Substitutions in a nanobody designed against an Acinetobacter DUF4325 protein

The target is a DUF4325 domain-containing protein from Acinetobacter.

Target sequence: MSKTVMKINVARDFSKNPSGRYIKDGKTSGEVFLKNVLLPAVNTHDLVEIDFDGVRGYGSSFLEEAFGGFIRETKMTLVEFFKKVIIITKDPLLEQEIQGYLVDEVNRLKNP

Starting nanobody, numbered sequentially rather than by an antibody scheme: DVQLVESGGGLVQPGGSLRLSCVASGFGIMLNLLGWVRQAPGKGLEWVSDIWPLDITEYADSVKGRFAISRDNAKNTLYLQMNRLKPEDTAVYYCARHSPLDGLGSLGGILIAGQGTQVTVSS

Predicted structure:
């Protein structure tokens, strides 16, 4: 069977300034990204590439809901996540934030 | 521009050691699957080792126990420590970013690679 890849550029395909946590915060919030973009992509493709090139700014609440929320929704381990999702960015602080939210949520699920 | 640049190759006697470096630019390595592949003279590419996010490592059987992959996220640099080198390790070594789709040891998942660095193991 051929493997399928979804390529998402956040700036082009979603927002150059994603911010807010929940749907009520706006169209570019973390919950909107999670539910309308990320989860559908993961559910319909073998691999999802998320490229942050071109993003001018982002909110920490956006990142936590998109990626921490992903773990809450899917209950994936970190290994399972990185087998499904590739994150591309030039920003080392963005990388650190995303990894932190993923690790924090996996740990929270283990120790309720 | 996205780029990988290898260095550290050279001529070494059997049983010797070398440390290869690979500097990435244009993207961060922390959350990416990176690794080393090699091409011996007149042969195809051979997978050597991968490193995953959270520093989970995997090795080809032919190098397990002798080679160690690592990275320094602050320097955006991938390393391959090669010990107890054998003549059959002679090859051009390439640093590569891989797709995880093809699993452990897949050469079909190379997304980008560098120009390579020559390692020659000879008396």

All structures and outcomes described here are computed, and none comes from a measurement.

Trial 1 applies L54→Y to the starting nanobody, which is the initial template (the best design so far). Binder L54 rests against target L78, Q99 and V103. With this substitution, the binder is predicted to bind less avidly, and the template is unchanged. The variant cannot be placed reliably on the target, so its contacts are unknown. Tyrosine may be too bulky or too polar for this helical patch.

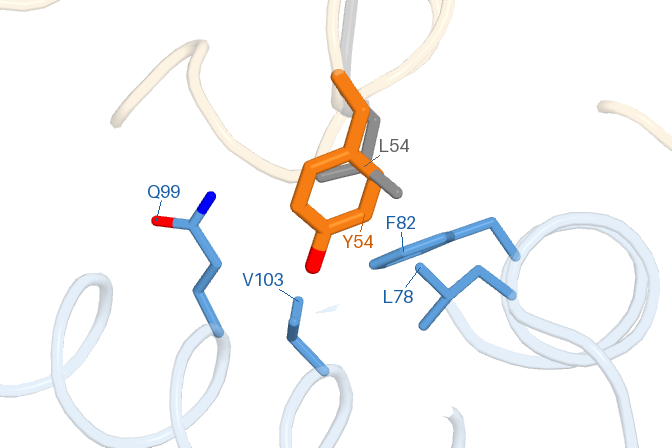
Binder L54→Y beside target L78, F82, Q99 and V103, with the old side chain in gray, the new one in orange and target residues in blue. Here and below, any dashes link polar atoms that lie close in one sampled model; the text follows the consensus of the predictions, so the two can differ.

Trial 2 tests W52→F, at a tryptophan that lies against target K83. Put simply, the binder is expected to stick about as well as before, and W52 stays. The phenylalanine contacts target V79, F82 and K83. A smaller aromatic ring apparently serves equally well, and touching more residues does not in itself improve a design.

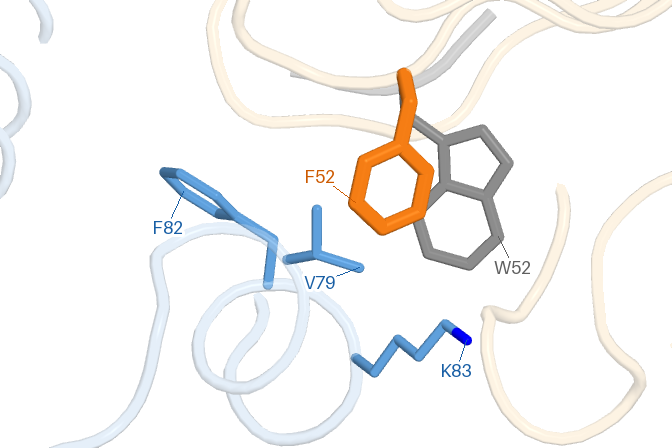
Binder W52→F with target V79, F82 and K83.

Trial 3 introduces I29→N, where the isoleucine only grazes target E95. After the substitution, the modelled binder holds the target more loosely than the template does, so I29 is retained. No dependable binding geometry emerges. Since I29 has so little contact to lose, its hydrophobic side chain may instead support the binder loop that carries it.

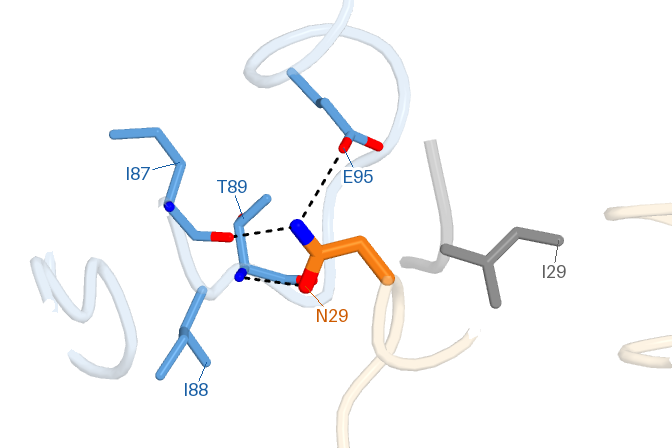
Binder I29→N near target I87, I88, T89 and E95.

Trial 4 makes M30→S. Binder M30 lies along target E95, Q96 and Q99, and its backbone hydrogen-bonds to E95. The predicted effect on binding is unfavorable, and M30 is kept. The variant's position on the target is uncertain. Serine could offer the same backbone bond, so the likelier loss is the long side chain that covers the helix surface.

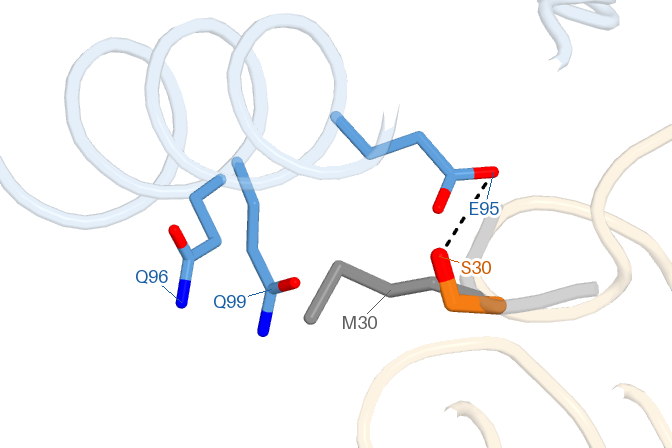
Binder M30→S with target E95, Q96 and Q99.

Trial 5 combines G28→E + W52→Y + P53→Y. Binder G28 shares a main-chain hydrogen bond with target T89, while W52 and P53 contact target K83 and F82, respectively. Per the model, the combination probably impairs recognition, and it is set aside. No reliable complex is obtained. Replacing both a glycine and a proline could reshape two binding loops, but the individual effects cannot be separated.

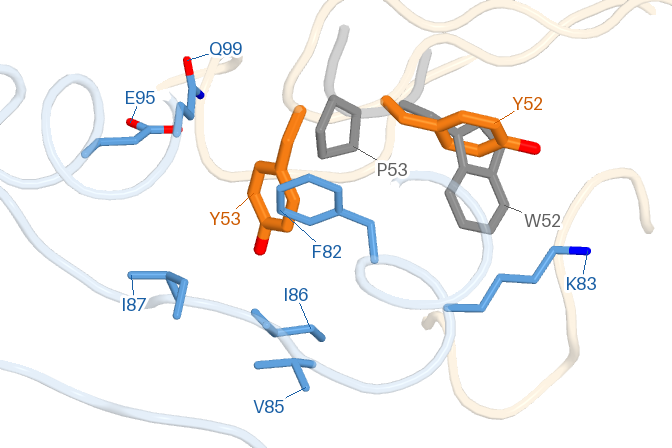
Binder W52→Y and P53→Y among target residues including F82, K83, I87 and E95.

Trial 6 tests I29→M, again replacing the isoleucine that brushes target E95. With methionine, the prediction is that the binder may well bind just as before, and the template keeps I29. The new residue makes the same marginal contact. Taken with the asparagine result, this suggests that hydrophobic character matters more here than exact shape.

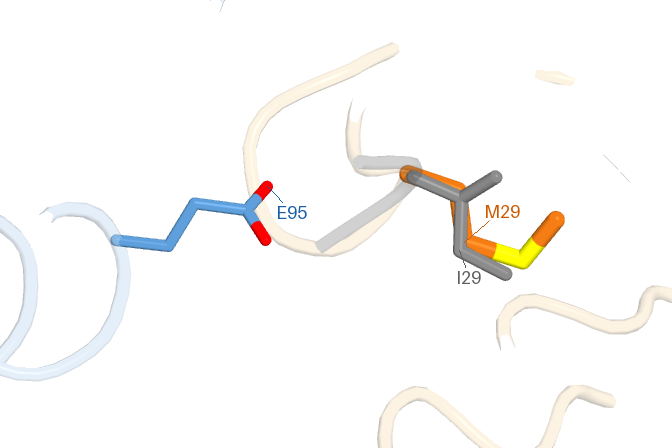
Binder I29→M beside target E95.

Trial 7 introduces P100→G, at a proline that sits against target L47, K83 and I86. In short, the binder is predicted to stick more tightly, and this variant becomes the template. G100 only skims target K83, but neighboring binder S99 now meets target L47. Glycine allows backbone angles that proline forbids, which may let the loop settle more comfortably despite giving up direct packing.

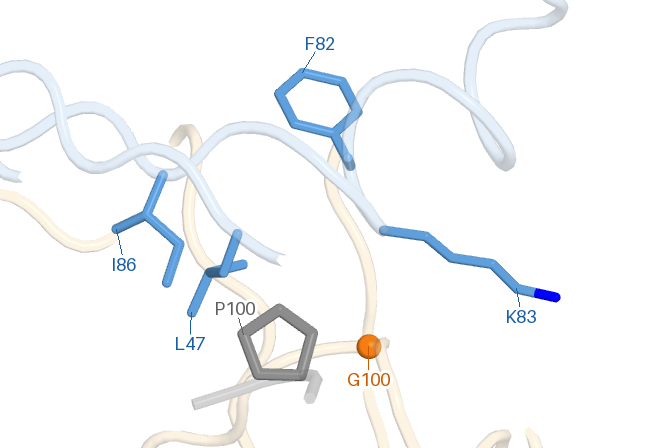
Binder P100→G with target L47, F82, K83 and I86.

Trial 8 combines L31→T + N32→W + W52→M. Binder L31 nestles among target F82, I87, E95, I98 and Q99, N32 hydrogen-bonds to the backbone of target I87, and W52 now contacts target V79 and K83. After these substitutions, the computed hold on the target is far looser than the template's, and none is kept. The variant has no well-defined placement. It plausibly loses both hydrophobic packing and a polar anchor, although no single change can be blamed.

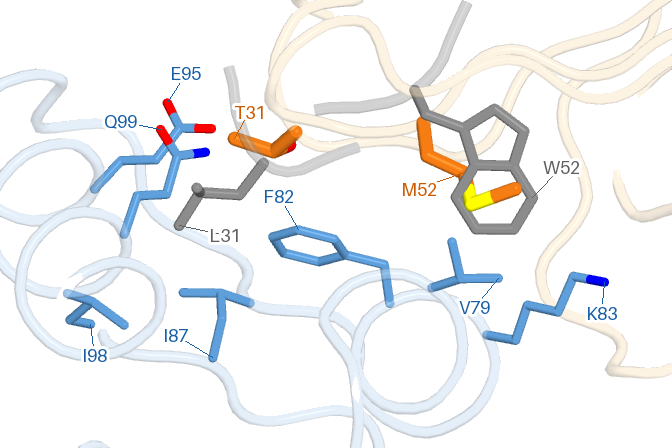
Binder L31→T and W52→M among target residues including V79, F82, K83, I87 and I98.

Trial 9 makes G100→R, where the glycine has only a glancing contact with target K83. The expected effect on binding is unfavorable, so G100 remains. Arginine touches K83 just as lightly, and the contacts alone do not explain the result. Reduced backbone freedom, or a positive charge near the target lysine, could be responsible.

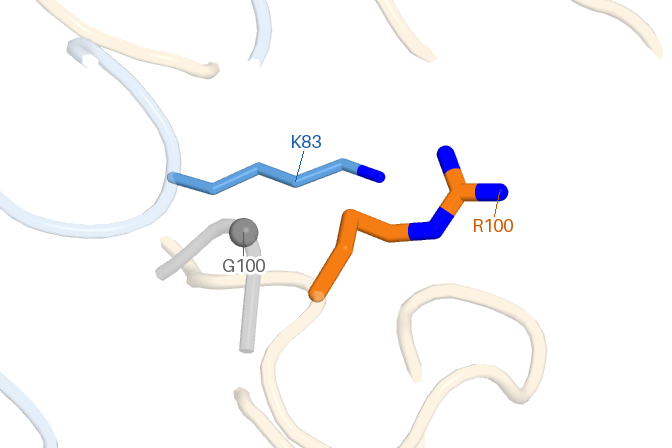
Binder G100→R beside target K83.

Trial 10 tests L33→I, at a leucine with no persistent target contact. According to the model, the substitution probably enhances recognition, and it joins G100 in the template. I33 makes a faint contact with target F82, which seems too little to explain the gain. Its β-branched side chain may steady the backbone next to binder L31 and N32.

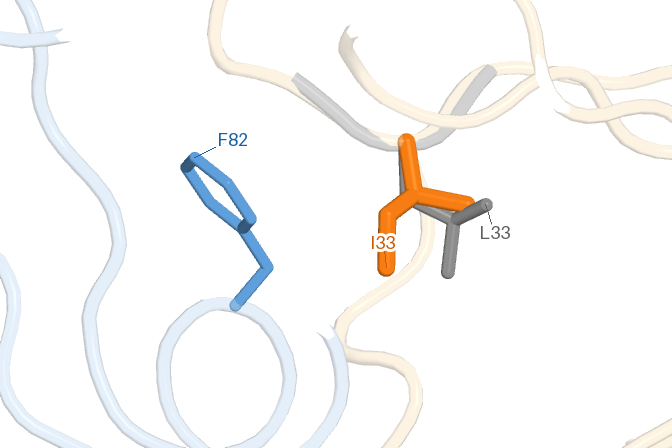
Binder L33→I beside target F82.

Trial 11 introduces M30→H, replacing the methionine that covers target E95, Q96 and Q99 and bonds to E95 through its backbone. With histidine, the binder is predicted to bind far less avidly, and M30 stays. No trustworthy arrangement of the two proteins is found. A rigid polar ring, like the short serine, is presumably a poor replacement for a flexible nonpolar chain that can follow the helix.

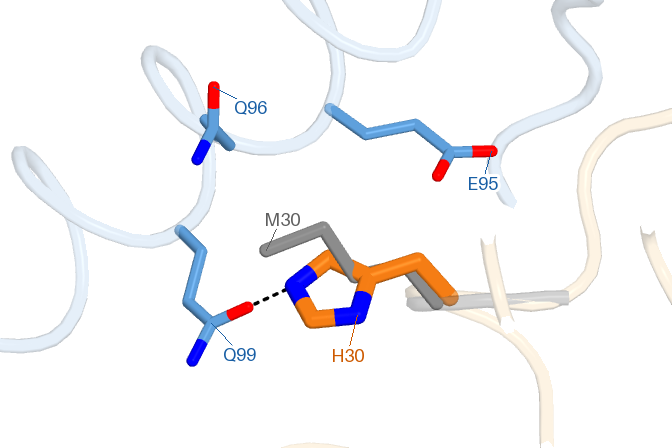
Binder M30→H with target E95, Q96 and Q99.

Trial 12 examines N32→W alone, at the asparagine that hydrogen-bonds to the backbone of target I87. Put simply, the modelled binder sticks much less tightly, and the substitution is dropped. The new contacts cannot be assigned with confidence. A large indole probably cannot approach the target strand as an amide does. This change may therefore have contributed to the result of trial 8.

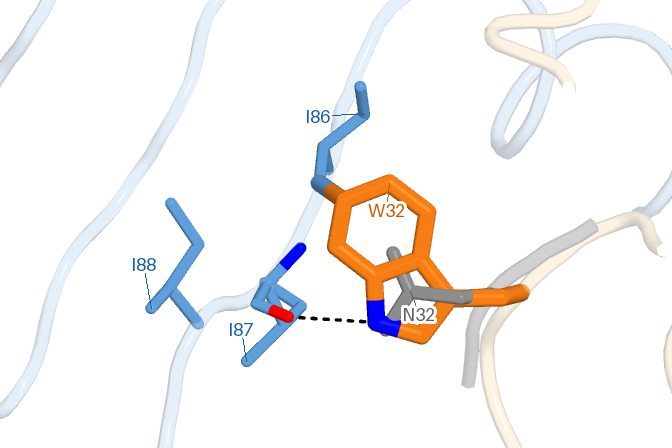
Binder N32→W near target I86, I87 and I88.

Trial 13 combines L31→F + L101→Y + L111→M. In the template, L31 is surrounded by target F82, I87, E95, I98 and Q99, L101 contacts target K3, D46 and L47, and L111 leans on target I86. After the three substitutions, the binder is expected to hold on far more loosely, so all three leucines remain. The geometry of the complex is unresolved. Either aromatic ring could crowd its site, but this trial does not distinguish among the changes.

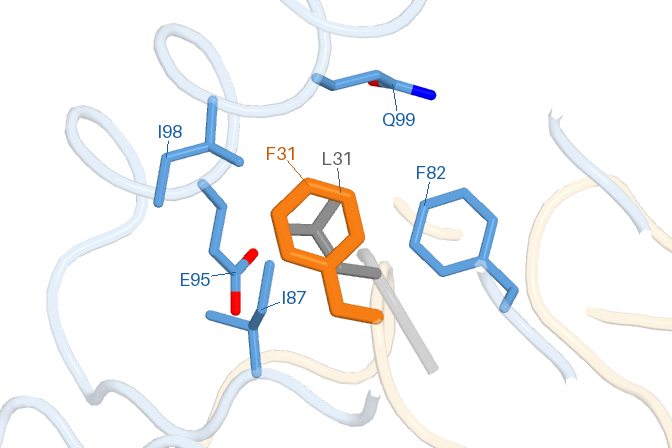
Binder L31→F, from the triple substitution, with target F82, I87, E95, I98 and Q99.

Trial 14 isolates L31→F, at the leucine seated among target F82, I87, E95, I98 and Q99. Its computed effect on binding is strongly unfavorable, and L31 is retained. Again the binder cannot be positioned reliably. The site appears to select for size and shape as well as hydrophobicity. This substitution could account for trial 13 by itself, which leaves the effects of L101→Y and L111→M open.

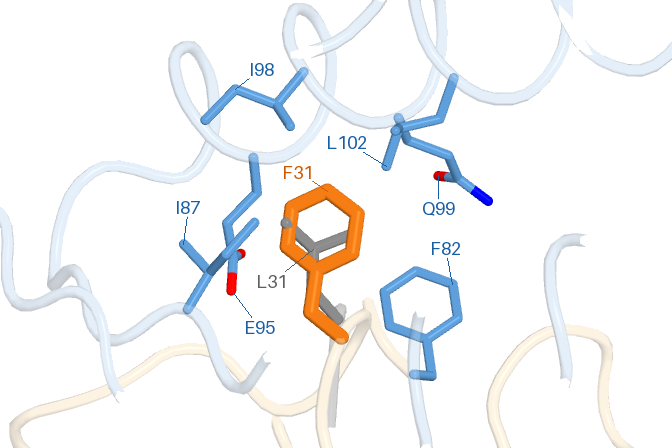
Binder L31→F with target F82, I87, E95, I98, Q99 and L102.

Trial 15 combines G26→D + F27→Y + N32→Q. Binder G26 lightly touches target I88 and K90, F27 grazes target I88 and T89, and N32 hydrogen-bonds to the backbone of target I87. Per the model, the combination probably enhances recognition, and all three substitutions enter the template. Y27 now rests against target I88, Q32 preserves the bond to target I87, and D26 just reaches target K90, while binder L111 loses its packing against target I86. Closer contact with the strand, a longer amide and weak attraction between aspartate and lysine could each help, but none can be credited separately.

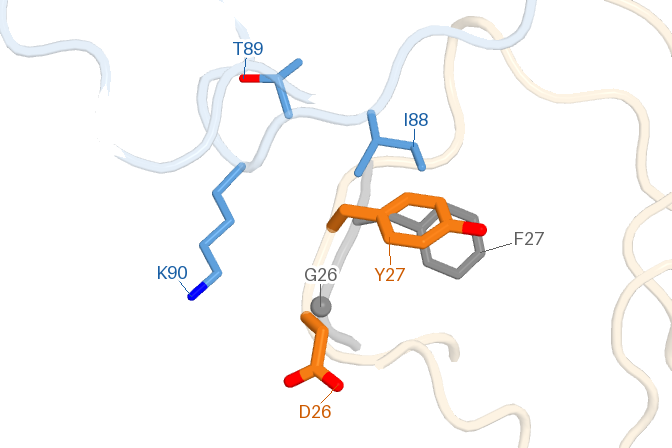
Binder G26→D and F27→Y near target I88, T89 and K90.

Trial 16 makes D26→L + Y27→E + S99→Y. Binder D26 has a marginal contact with target K90, while Y27 and S99 lie against target I88 and L47, respectively. With these substitutions, the binder is predicted to bind far less avidly, and the template stands. No credible binding geometry is available. Glutamate would be a poor partner for the nonpolar I88, and tyrosine might crowd L47, though the effects are confounded.

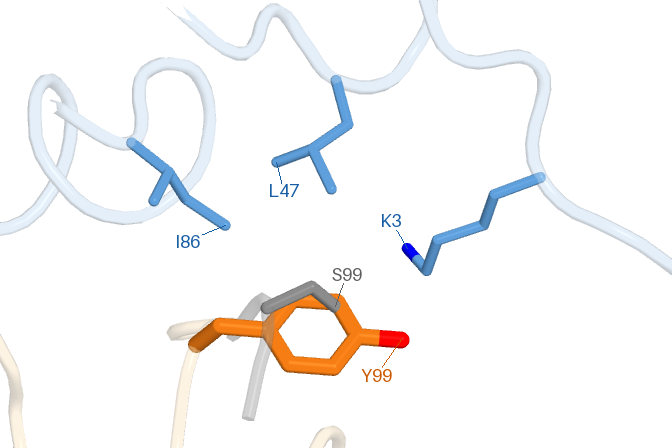
Binder S99→Y near target K3, L47 and I86.

Trial 17 tests G100→Y, at the glycine that skims target K83. In plain terms, the binder is expected to stick less tightly, and G100 is kept. The tyrosine finds no lasting target contact, and adjacent binder L101 no longer reaches target D46. Together with the proline and arginine variants, this suggests that the loop benefits from glycine's flexibility or small size.

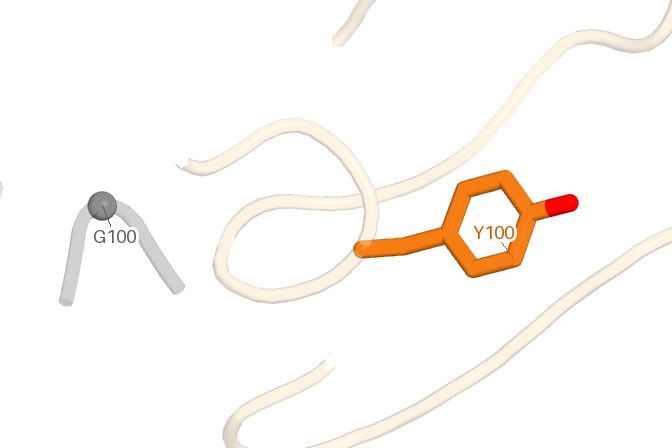
Binder G100→Y, with the old binder laid onto the new pose and no target residue near enough to be drawn.

The best design is the template established in trial 15, which carries G26→D + F27→Y + N32→Q + L33→I + P100→G. It ranks far above the starting nanobody in predicted binding, and its interface is modelled with moderate confidence.

Final sequence: DVQLVESGGGLVQPGGSLRLSCVASDYGIMLQILGWVRQAPGKGLEWVSDIWPLDITEYADSVKGRFAISRDNAKNTLYLQMNRLKPEDTAVYYCARHSGLDGLGSLGGILIAGQGTQVTVSS

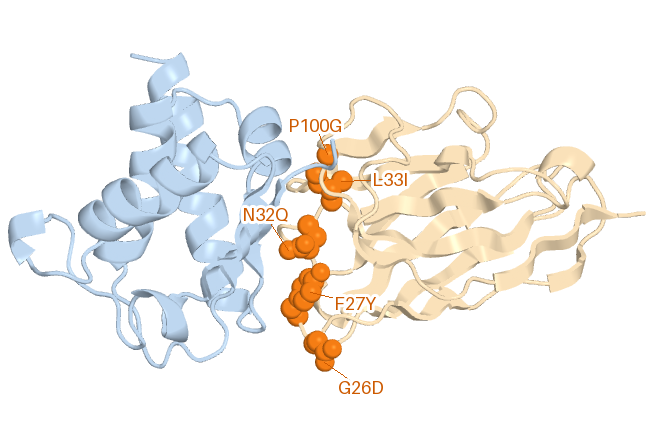
The final complex, with the target in pale blue, the binder in pale orange and the side chains that differ from the start as orange spheres.

The predictions favor a binder that hydrogen-bonds to the target backbone at I87 and T89 while covering the nearby helices with nonpolar side chains. Binder residues 27 to 32 carry much of this interface. Y27 lies against target I88, G28 pairs with the backbone of target T89, and an amide at position 32, either asparagine or glutamine, bonds to target I87. Methionine is preferred at position 30, along target E95, Q96 and Q99, and leucine at position 31, in the site lined by target F82, I87 and I98. A hydrophobic residue at position 29 and isoleucine at position 33 seem to help indirectly.

Around this core, binder position 52 accepts tryptophan or phenylalanine against target V79, F82 and K83, while binder P53 meets target F82 and binder L54 meets target Q99 and V103. Glycine is favored at position 100, in a loop where S99 contacts target L47, L101 contacts target K3, D46 and L47, and D102 forms a salt bridge with target K3. The predictions disfavor asparagine at binder position 29, serine or histidine at 30, phenylalanine at 31, tryptophan at 32, tyrosine at 54, and proline, arginine or tyrosine at 100. Overall, they favor closely fitting side chains and preserved bonds to the target backbone over added bulk.